# Swapping residues in a nanobody against a MobA-like NTP transferase domain

The target was a MobA-like NTP transferase domain-containing protein from Asticcacaulis, possibly a single domain of it. Its site consisted of a valine-rich strand and neighbouring loops and helices.

Target sequence: MLPAVIVLAAGLSRRFGDADKLMALLRGRPMVAHVLDTVRAVEAGQRVVVTQAGSGVLALAEGFDVVVNPDPEAGMGLSIALGVAALRPDVEAVFFALGDMPFVETSVFGVLAAVEADIVVPEYDGRQGHPVLFRRACFEELRRLDGQAGARRVIENGWYNVTILGMPGNGGLIDLDTPEDFDR

Starting nanobody: QVQLVESGGGLVQAGDSLTLSCAASGRTFDVLTMGWFRQHPGKEREFVASILLVSGKTYYADSVKGRFTISRDDVKNMVYLQMNSLKPEDTAVYYCAASLIQRPDGTIDNPDYWGQGTQVTVSS

A model of the two together, with the target as the first chain:
Amino acid sequence: MLPAVIVLAAGLSRRFGDADKLMALLRGRPMVAHVLDTVRAVEAGQRVVVTQAGSGVLALAEGFDVVVNPDPEAGMGLSIALGVAALRPDVEAVFFALGDMPFVETSVFGVLAAVEADIVVPEYDGRQGHPVLFRRACFEELRRLDGQAGARRVIENGWYNVTILGMPGNGGLIDLDTPEDFDR
Amino acid sequence: QVQLVESGGGLVQAGDSLTLSCAASGRTFDVLTMGWFRQHPGKEREFVASILLVSGKTYYADSVKGRFTISRDDVKNMVYLQMNSLKPEDTAVYYCAASLIQRPDGTIDNPDYWGQGTQVTVSS
């Protein structure tokens, strides 16, 4: 069974002022469109994007299940829980990808999916990054996340077999947070 | 925090037409998909039709395709089910449903909100 991919795209504009940073242009296209296109190229069993009402993300989400987080200010934990709740029952593994990390390469997903563990965390130049893979053993705990609690709590609780896999490059470390980041 | 109220049910004869209405109120801005389900006596609810609220794209169960039409009025927050060429087999309680999820195939697997239902009875 191919893993699912959930793109987390709600609540990411807090540090970007009043503008929706996901829709800010990176090399002539909305930043989030780069992420969505990468995920479309992944061999995935299901593709989900978690966003908020009124977001421009919906118009870019062809081929995705779209999930609205009605309380994006509560933190990323609710977005994770809602995304997992939208997975079909036969899904055995899920990646989380961030809507503000446009430089993650499609090939990373296949490399991580080949690792046998409950949780697979990529490491780039000594730092843990994205995307992170979670297998079905984790899904019940992921569905219970709320508020500010993120997936790190699940990774670090000691209940799951976690493998950290060294990866080339640094695309899984780079998020774009300020208008100046888009001029790179 | 979305309320759904159906109306327009009743008793009709085979071959007749009937229009069901669903009024949505509350936090309707978050809703991405609305649709209709029906429940025959002793059976589970089954999908009838759905509409994606942003694009307007519609989907139908095979059993009603060509006879039923779902539509919406965004200003009034209303969704309608026009039912033509009604058959005794269409007799059921019809429920309006709403979801915060939009799926590419238009399915509503686990609606976030349900109405109370309206009875449609088609006599032969």

All structures and binding changes here were computed, not measured. Numbering runs sequentially along each chain, without an antibody scheme.

At the start, the binder's CDR3 lay along the target strand D65–V68, with L100 and Q102 making backbone-to-backbone hydrogen bonds to target V68 and V66. CDR1 touched target A53, G54, V66, V68 and P70, while CDR2 reached the helical L58. Each variant was built from the best design so far, called the baseline, and compared with it.

## L32K + L100M + R103D

For this variant, predicted affinity fell sharply. In the baseline, binder L32 covered target V66 and V68, L100 rested on target P70, and R103 formed a salt bridge with target D65. The variant could not be placed reliably. A lysine against valines and an aspartate facing another aspartate were both plausible liabilities. The baseline stood.

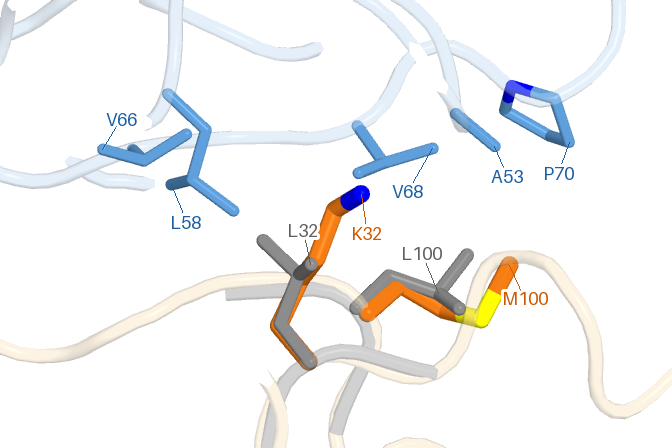
L32K and L100M laid onto the earlier pose near target V66, V68 and P70, with old side chains gray, new ones orange and target residues blue. Only one of the repeated predictions is pictured each time, with dashes for its possible hydrogen bonds; a bond that most other predictions lack is treated as absent in the text.

## L32G + I101V + P104I

These swaps brought a predicted loss in affinity. Glycine at CDR1 position 32 gave up target V66 and V68. Binder V31 took over those contacts while F29 and D30 lost theirs, suggesting that the loop had shifted to fill the gap. In CDR3, V101 added target A86 and I104 made a backbone hydrogen bond to target D65, but the set was dropped.

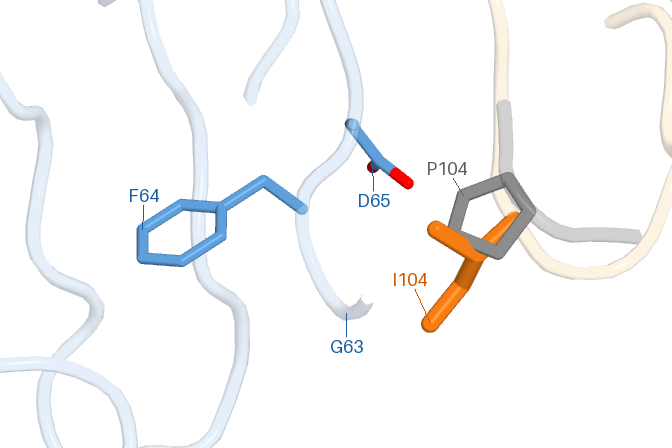
P104I beside target G63, F64 and D65.

## F29S + D30E + L100I

This combination was expected to lower affinity. Binder S29 only grazed target A53, where phenylalanine had covered A53 and G54, and E30 stayed on target V68. I100 lost the backbone bond to V68, and binder I101 and R103 also lost contacts. Branching close to the backbone may have disturbed the strand pairing, although L100I was not tested alone. The baseline was retained.

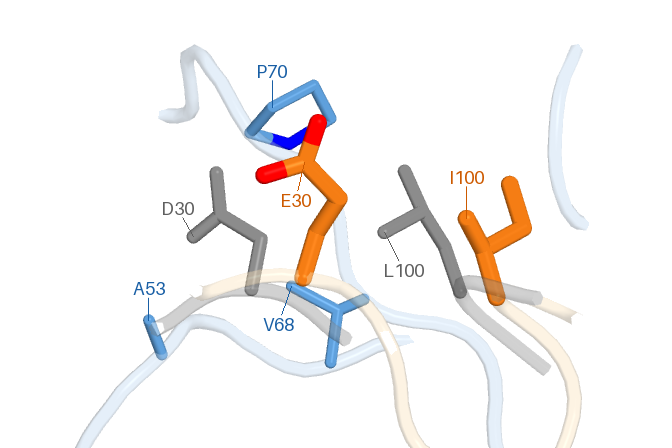
L100I and D30E near target A53, V68 and P70.

## I101V + R103Y + P104A

This CDR3 variant showed improved binding in the model. Y103 gave up arginine's salt bridge but kept the hydrogen bond to the backbone of target A86, and lay against D65, A86 and R88. A broad ring may suit that surface better than a flexible charged chain. Binder V101 still touched target V67, A104 made a backbone hydrogen bond to target D65, and T107 gained a hydrogen bond to target R88. No single swap could be credited, and all three entered the baseline.

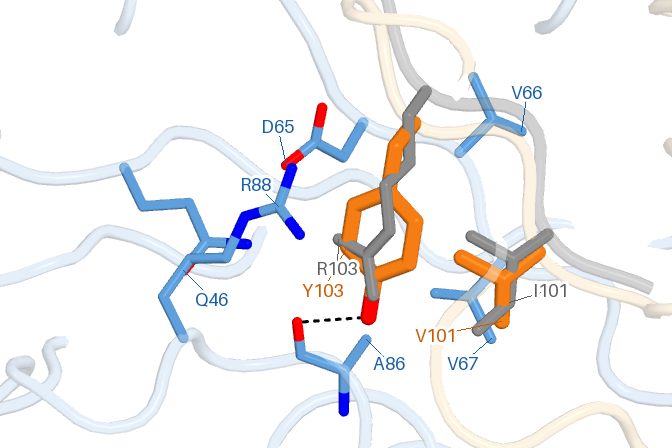
R103Y and I101V among target D65, V67, A86 and R88.

## V54L + D105N + T107V

With these swaps, computed affinity fell steeply. L54 in CDR2 sat more fully on target L58 than valine had. In CDR3, however, both D105's salt bridge and T107's hydrogen bond to target R88 disappeared, as did contacts from binder R27 and F29. Removing a charge and a hydroxyl beside R88 probably outweighed any better packing. The set was discarded.

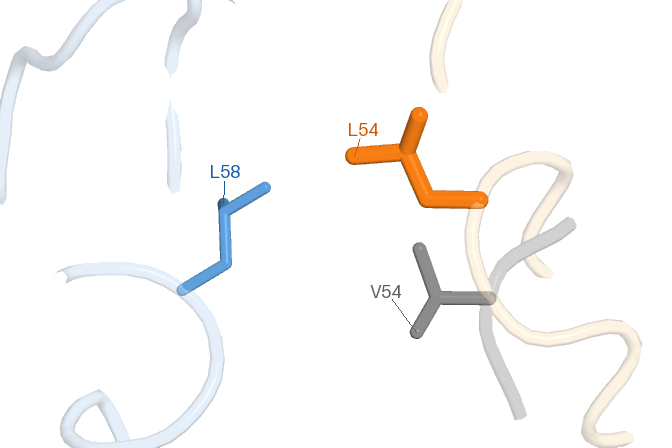
V54L beside target L58.

## R27L + D30N + Y103D

The prediction for this variant was a large loss in affinity. Binder D103 put a negative charge near target D65, where the ring had been, and probably repelled it. L27 lacked arginine's hydrogen bond to the backbone of target P70, and N30 kept target V68 but not P70. Binder L100 also lost its strand pairing. None of the swaps was kept.

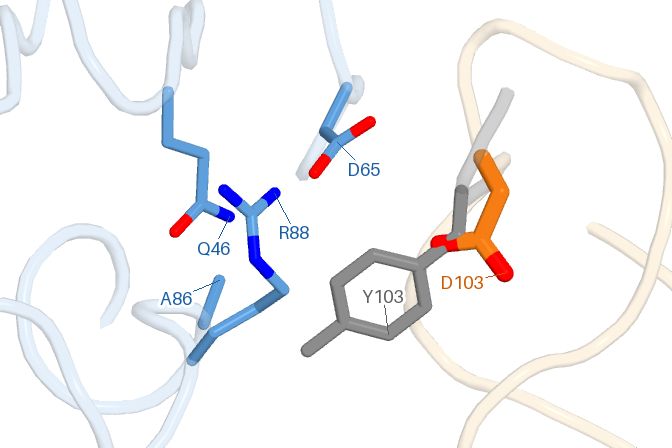
Y103D near target D65, A86 and R88.

## T107V

T107V alone was expected to lower affinity greatly. Valine resembles threonine in shape but lacks its hydroxyl, so losing the hydrogen bond to target R88 was a likely cause, although no dependable pose was available to confirm it. This swap may also have been enough to sink the earlier set containing it. Threonine stayed.

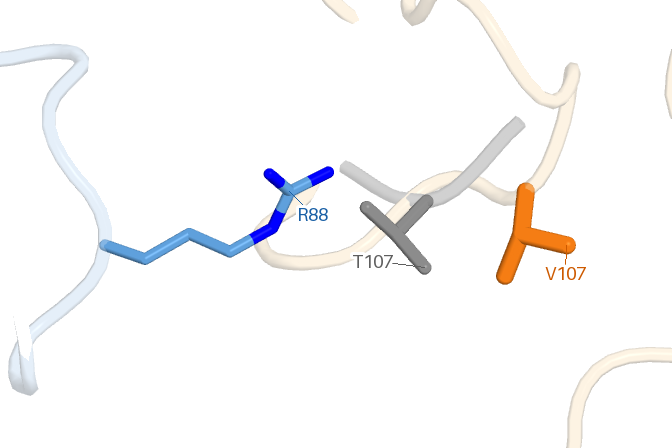
T107V beside target R88.

## F29S + V54I + D112H

This variant showed better predicted binding. Binder I54 settled against target L58, which valine had only brushed. S29 surrendered most of phenylalanine's contact with target A53 and G54, and CDR3 position 112 made no lasting contact before or after. Fuller hydrophobic packing at 54 was the most visible explanation, though it was not isolated. All three swaps were carried forward, including F29S, which had earlier belonged to a losing set.

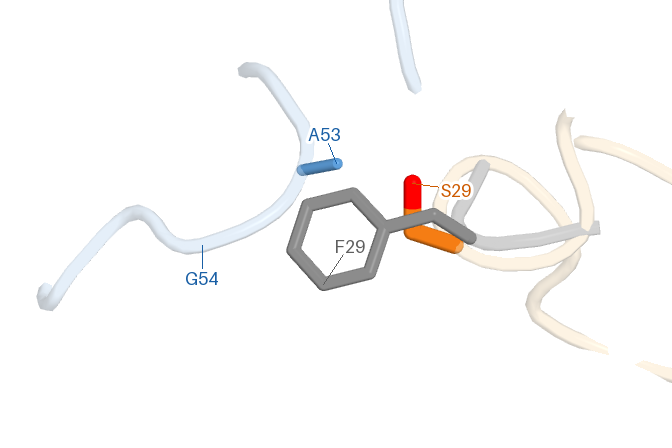
F29S near target A53 and G54.

## T28I + S29F + Y103R

Here, modelled affinity fell far below the baseline. Binder R103 recovered the salt bridge to target D65 but lacked tyrosine's packing against D65 and R88. Binder L100 and V101 slipped off target P70 and A86, respectively. In CDR1, position 28 remained out of contact and F29 merely skimmed target A53. The result again suggested that ring packing at 103 was worth more than the charge pair. The baseline held.

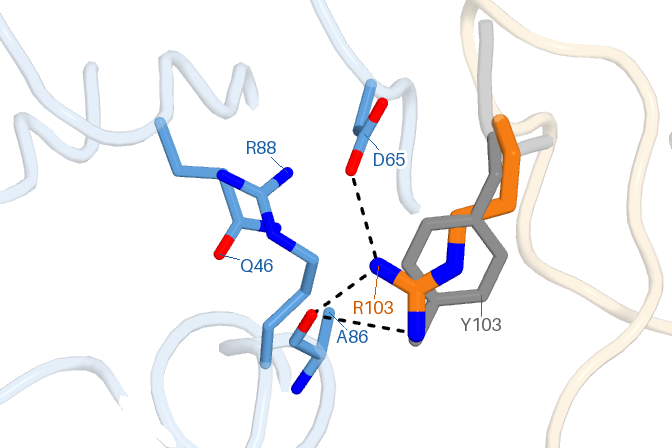
Y103R among target D65, A86 and R88.

## L32T + I54Q + Y103T

These swaps gave a large computed loss in affinity. Polar side chains replaced binder L32, which had covered target V66 and V68, and I54, which had met target L58. The ring at 103 went too. Stripping three packing surfaces could explain the loss, but no reliable pose emerged. The set was rejected.

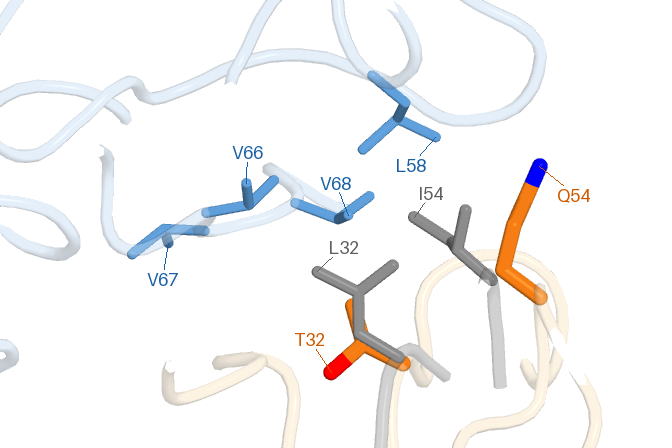
L32T and I54Q near target L58, V66 and V68.

## D30E + L100D + D109A

This trio was expected to weaken binding severely. Binder D30 and L100 had both touched target P70, while D109 in CDR3 had only grazed target R88. Putting a charge at 100, beside target V68 and P70, seemed the likeliest problem, but the variant's placement was too uncertain to tell. The baseline was unchanged.

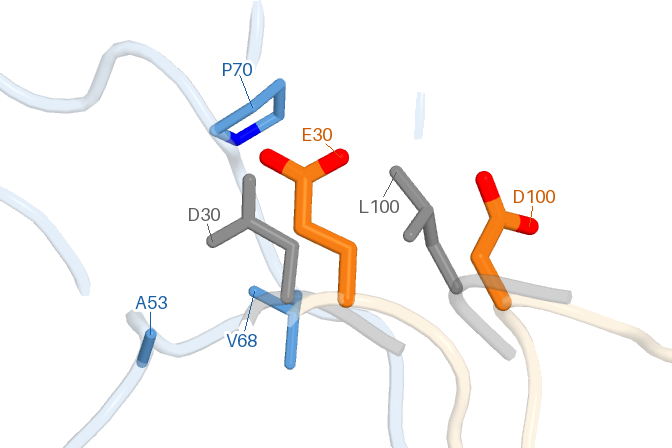
L100D and D30E near target A53, V68 and P70.

## R27S + S29G + D105S

The variant showed much weaker predicted binding. Binder R27 had hydrogen-bonded to target P70, S29 had brushed target A53, and D105 had paired with target R88. None of their replacements held a contact, and binder L100 lost its backbone bond to target V68. Serine presumably lacked the reach or charge to secure either end of the site. These swaps were left behind.

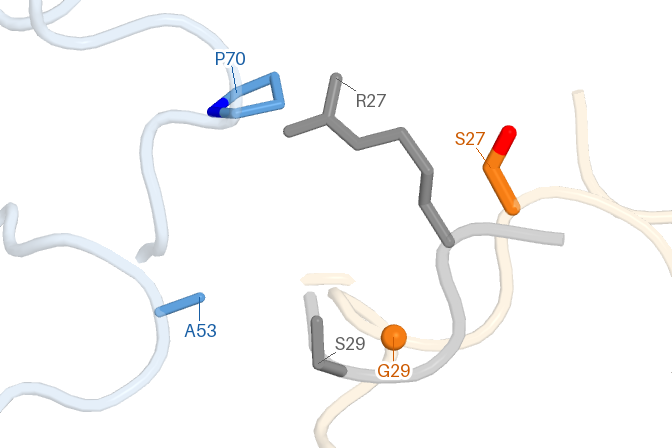
R27S and S29G near target A53 and P70.

## L32I

For the L32I variant, predicted affinity rose. Both isomers packed against target V66 and V68, so the contacts alone did not explain the gain. Isoleucine's different branching may have fitted the valines more closely or steadied CDR1. I32 joined the baseline.

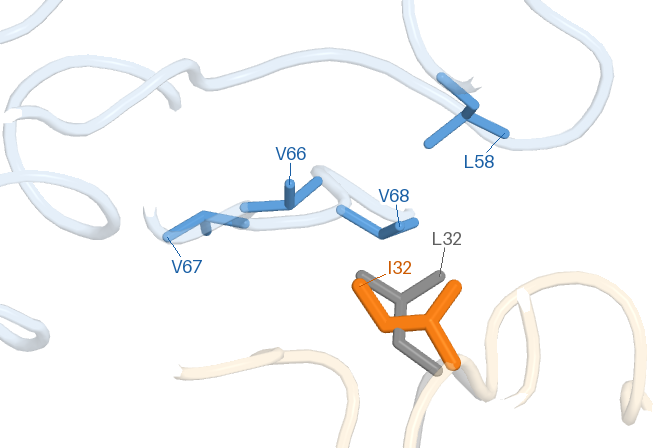
L32I near target L58, V66, V67 and V68.

## D30Y

D30Y produced a predicted loss in affinity. The tyrosine in CDR1 kept aspartate's contacts with target V68 and P70 and added A53. The contacts left this loss unexplained, a reminder that touching more residues need not help. D30 was kept.

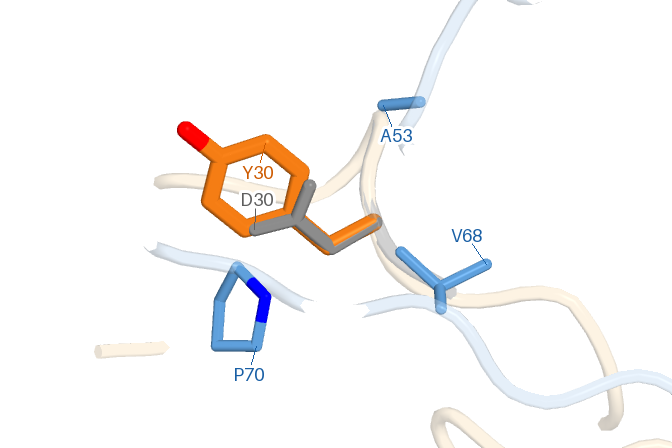
D30Y beside target A53, V68 and P70.

## R27F + D30M + I54Y

Together, these swaps were expected to lower affinity sharply. Binder F27 lost the hydrogen bond to target P70, and M30 kept P70 but left V68. Y54 extended from target L58 onto A59, which apparently did not make up for the CDR1 losses. The baseline remained.

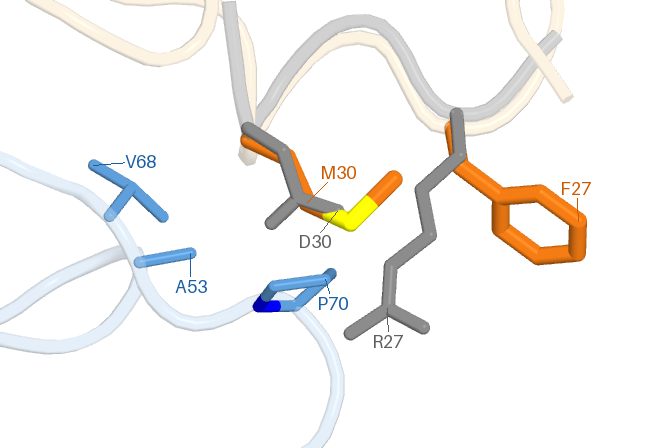
D30M and R27F near target A53, V68 and P70.

## The resulting design and the target's preferences

The best design was the L32I variant, which carried F29S + L32I + V54I + I101V + R103Y + P104A + D112H. It was predicted to bind far better than the starting nanobody, with a confidently modelled interface.

Final nanobody: QVQLVESGGGLVQAGDSLTLSCAASGRTSDVITMGWFRQHPGKEREFVASILLISGKTYYADSVKGRFTISRDDVKNMVYLQMNSLKPEDTAVYYCAASLVQYADGTIDNPHYWGQGTQVTVSS

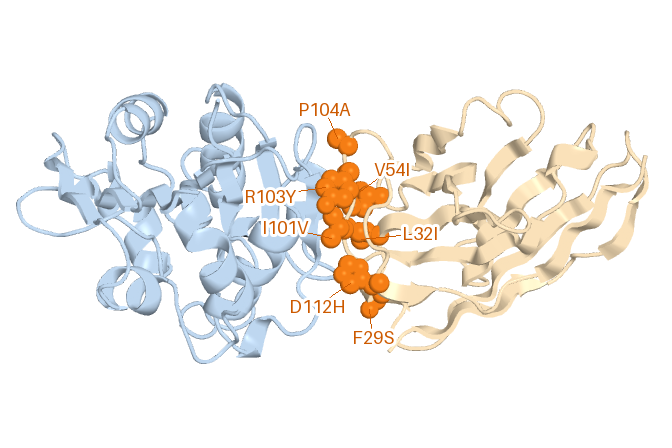
The final complex, with the target pale blue, the binder pale orange and side chains that differ from the start as orange spheres.

The predictions favored a CDR3 whose backbone followed the target strand, with binder L100, Q102 and A104 hydrogen-bonded to target V68, V66 and D65. Around it they favored moderately sized aliphatic side chains: I32 on target V66 and V68, I54 on target L58, L100 on target V68 and P70, and V101 on target V67 and A86. At 103, designs with tyrosine against target D65 and A86 fared best.

At the edges, the preferred binder residues were polar: R27 for the backbone of target P70, D30 beside target V68 and P70, and D105 for a salt bridge to target R88. T107 was also worth keeping, although its bond to R88 was not among the final contacts.

The predictions disfavored sets that put charged or small polar residues on the hydrophobic patch, placed an acid facing target D65, or removed the polar partners of target P70 and R88. Only the preferences at 30, 32 and 107 rested on single swaps, so the others were less certain.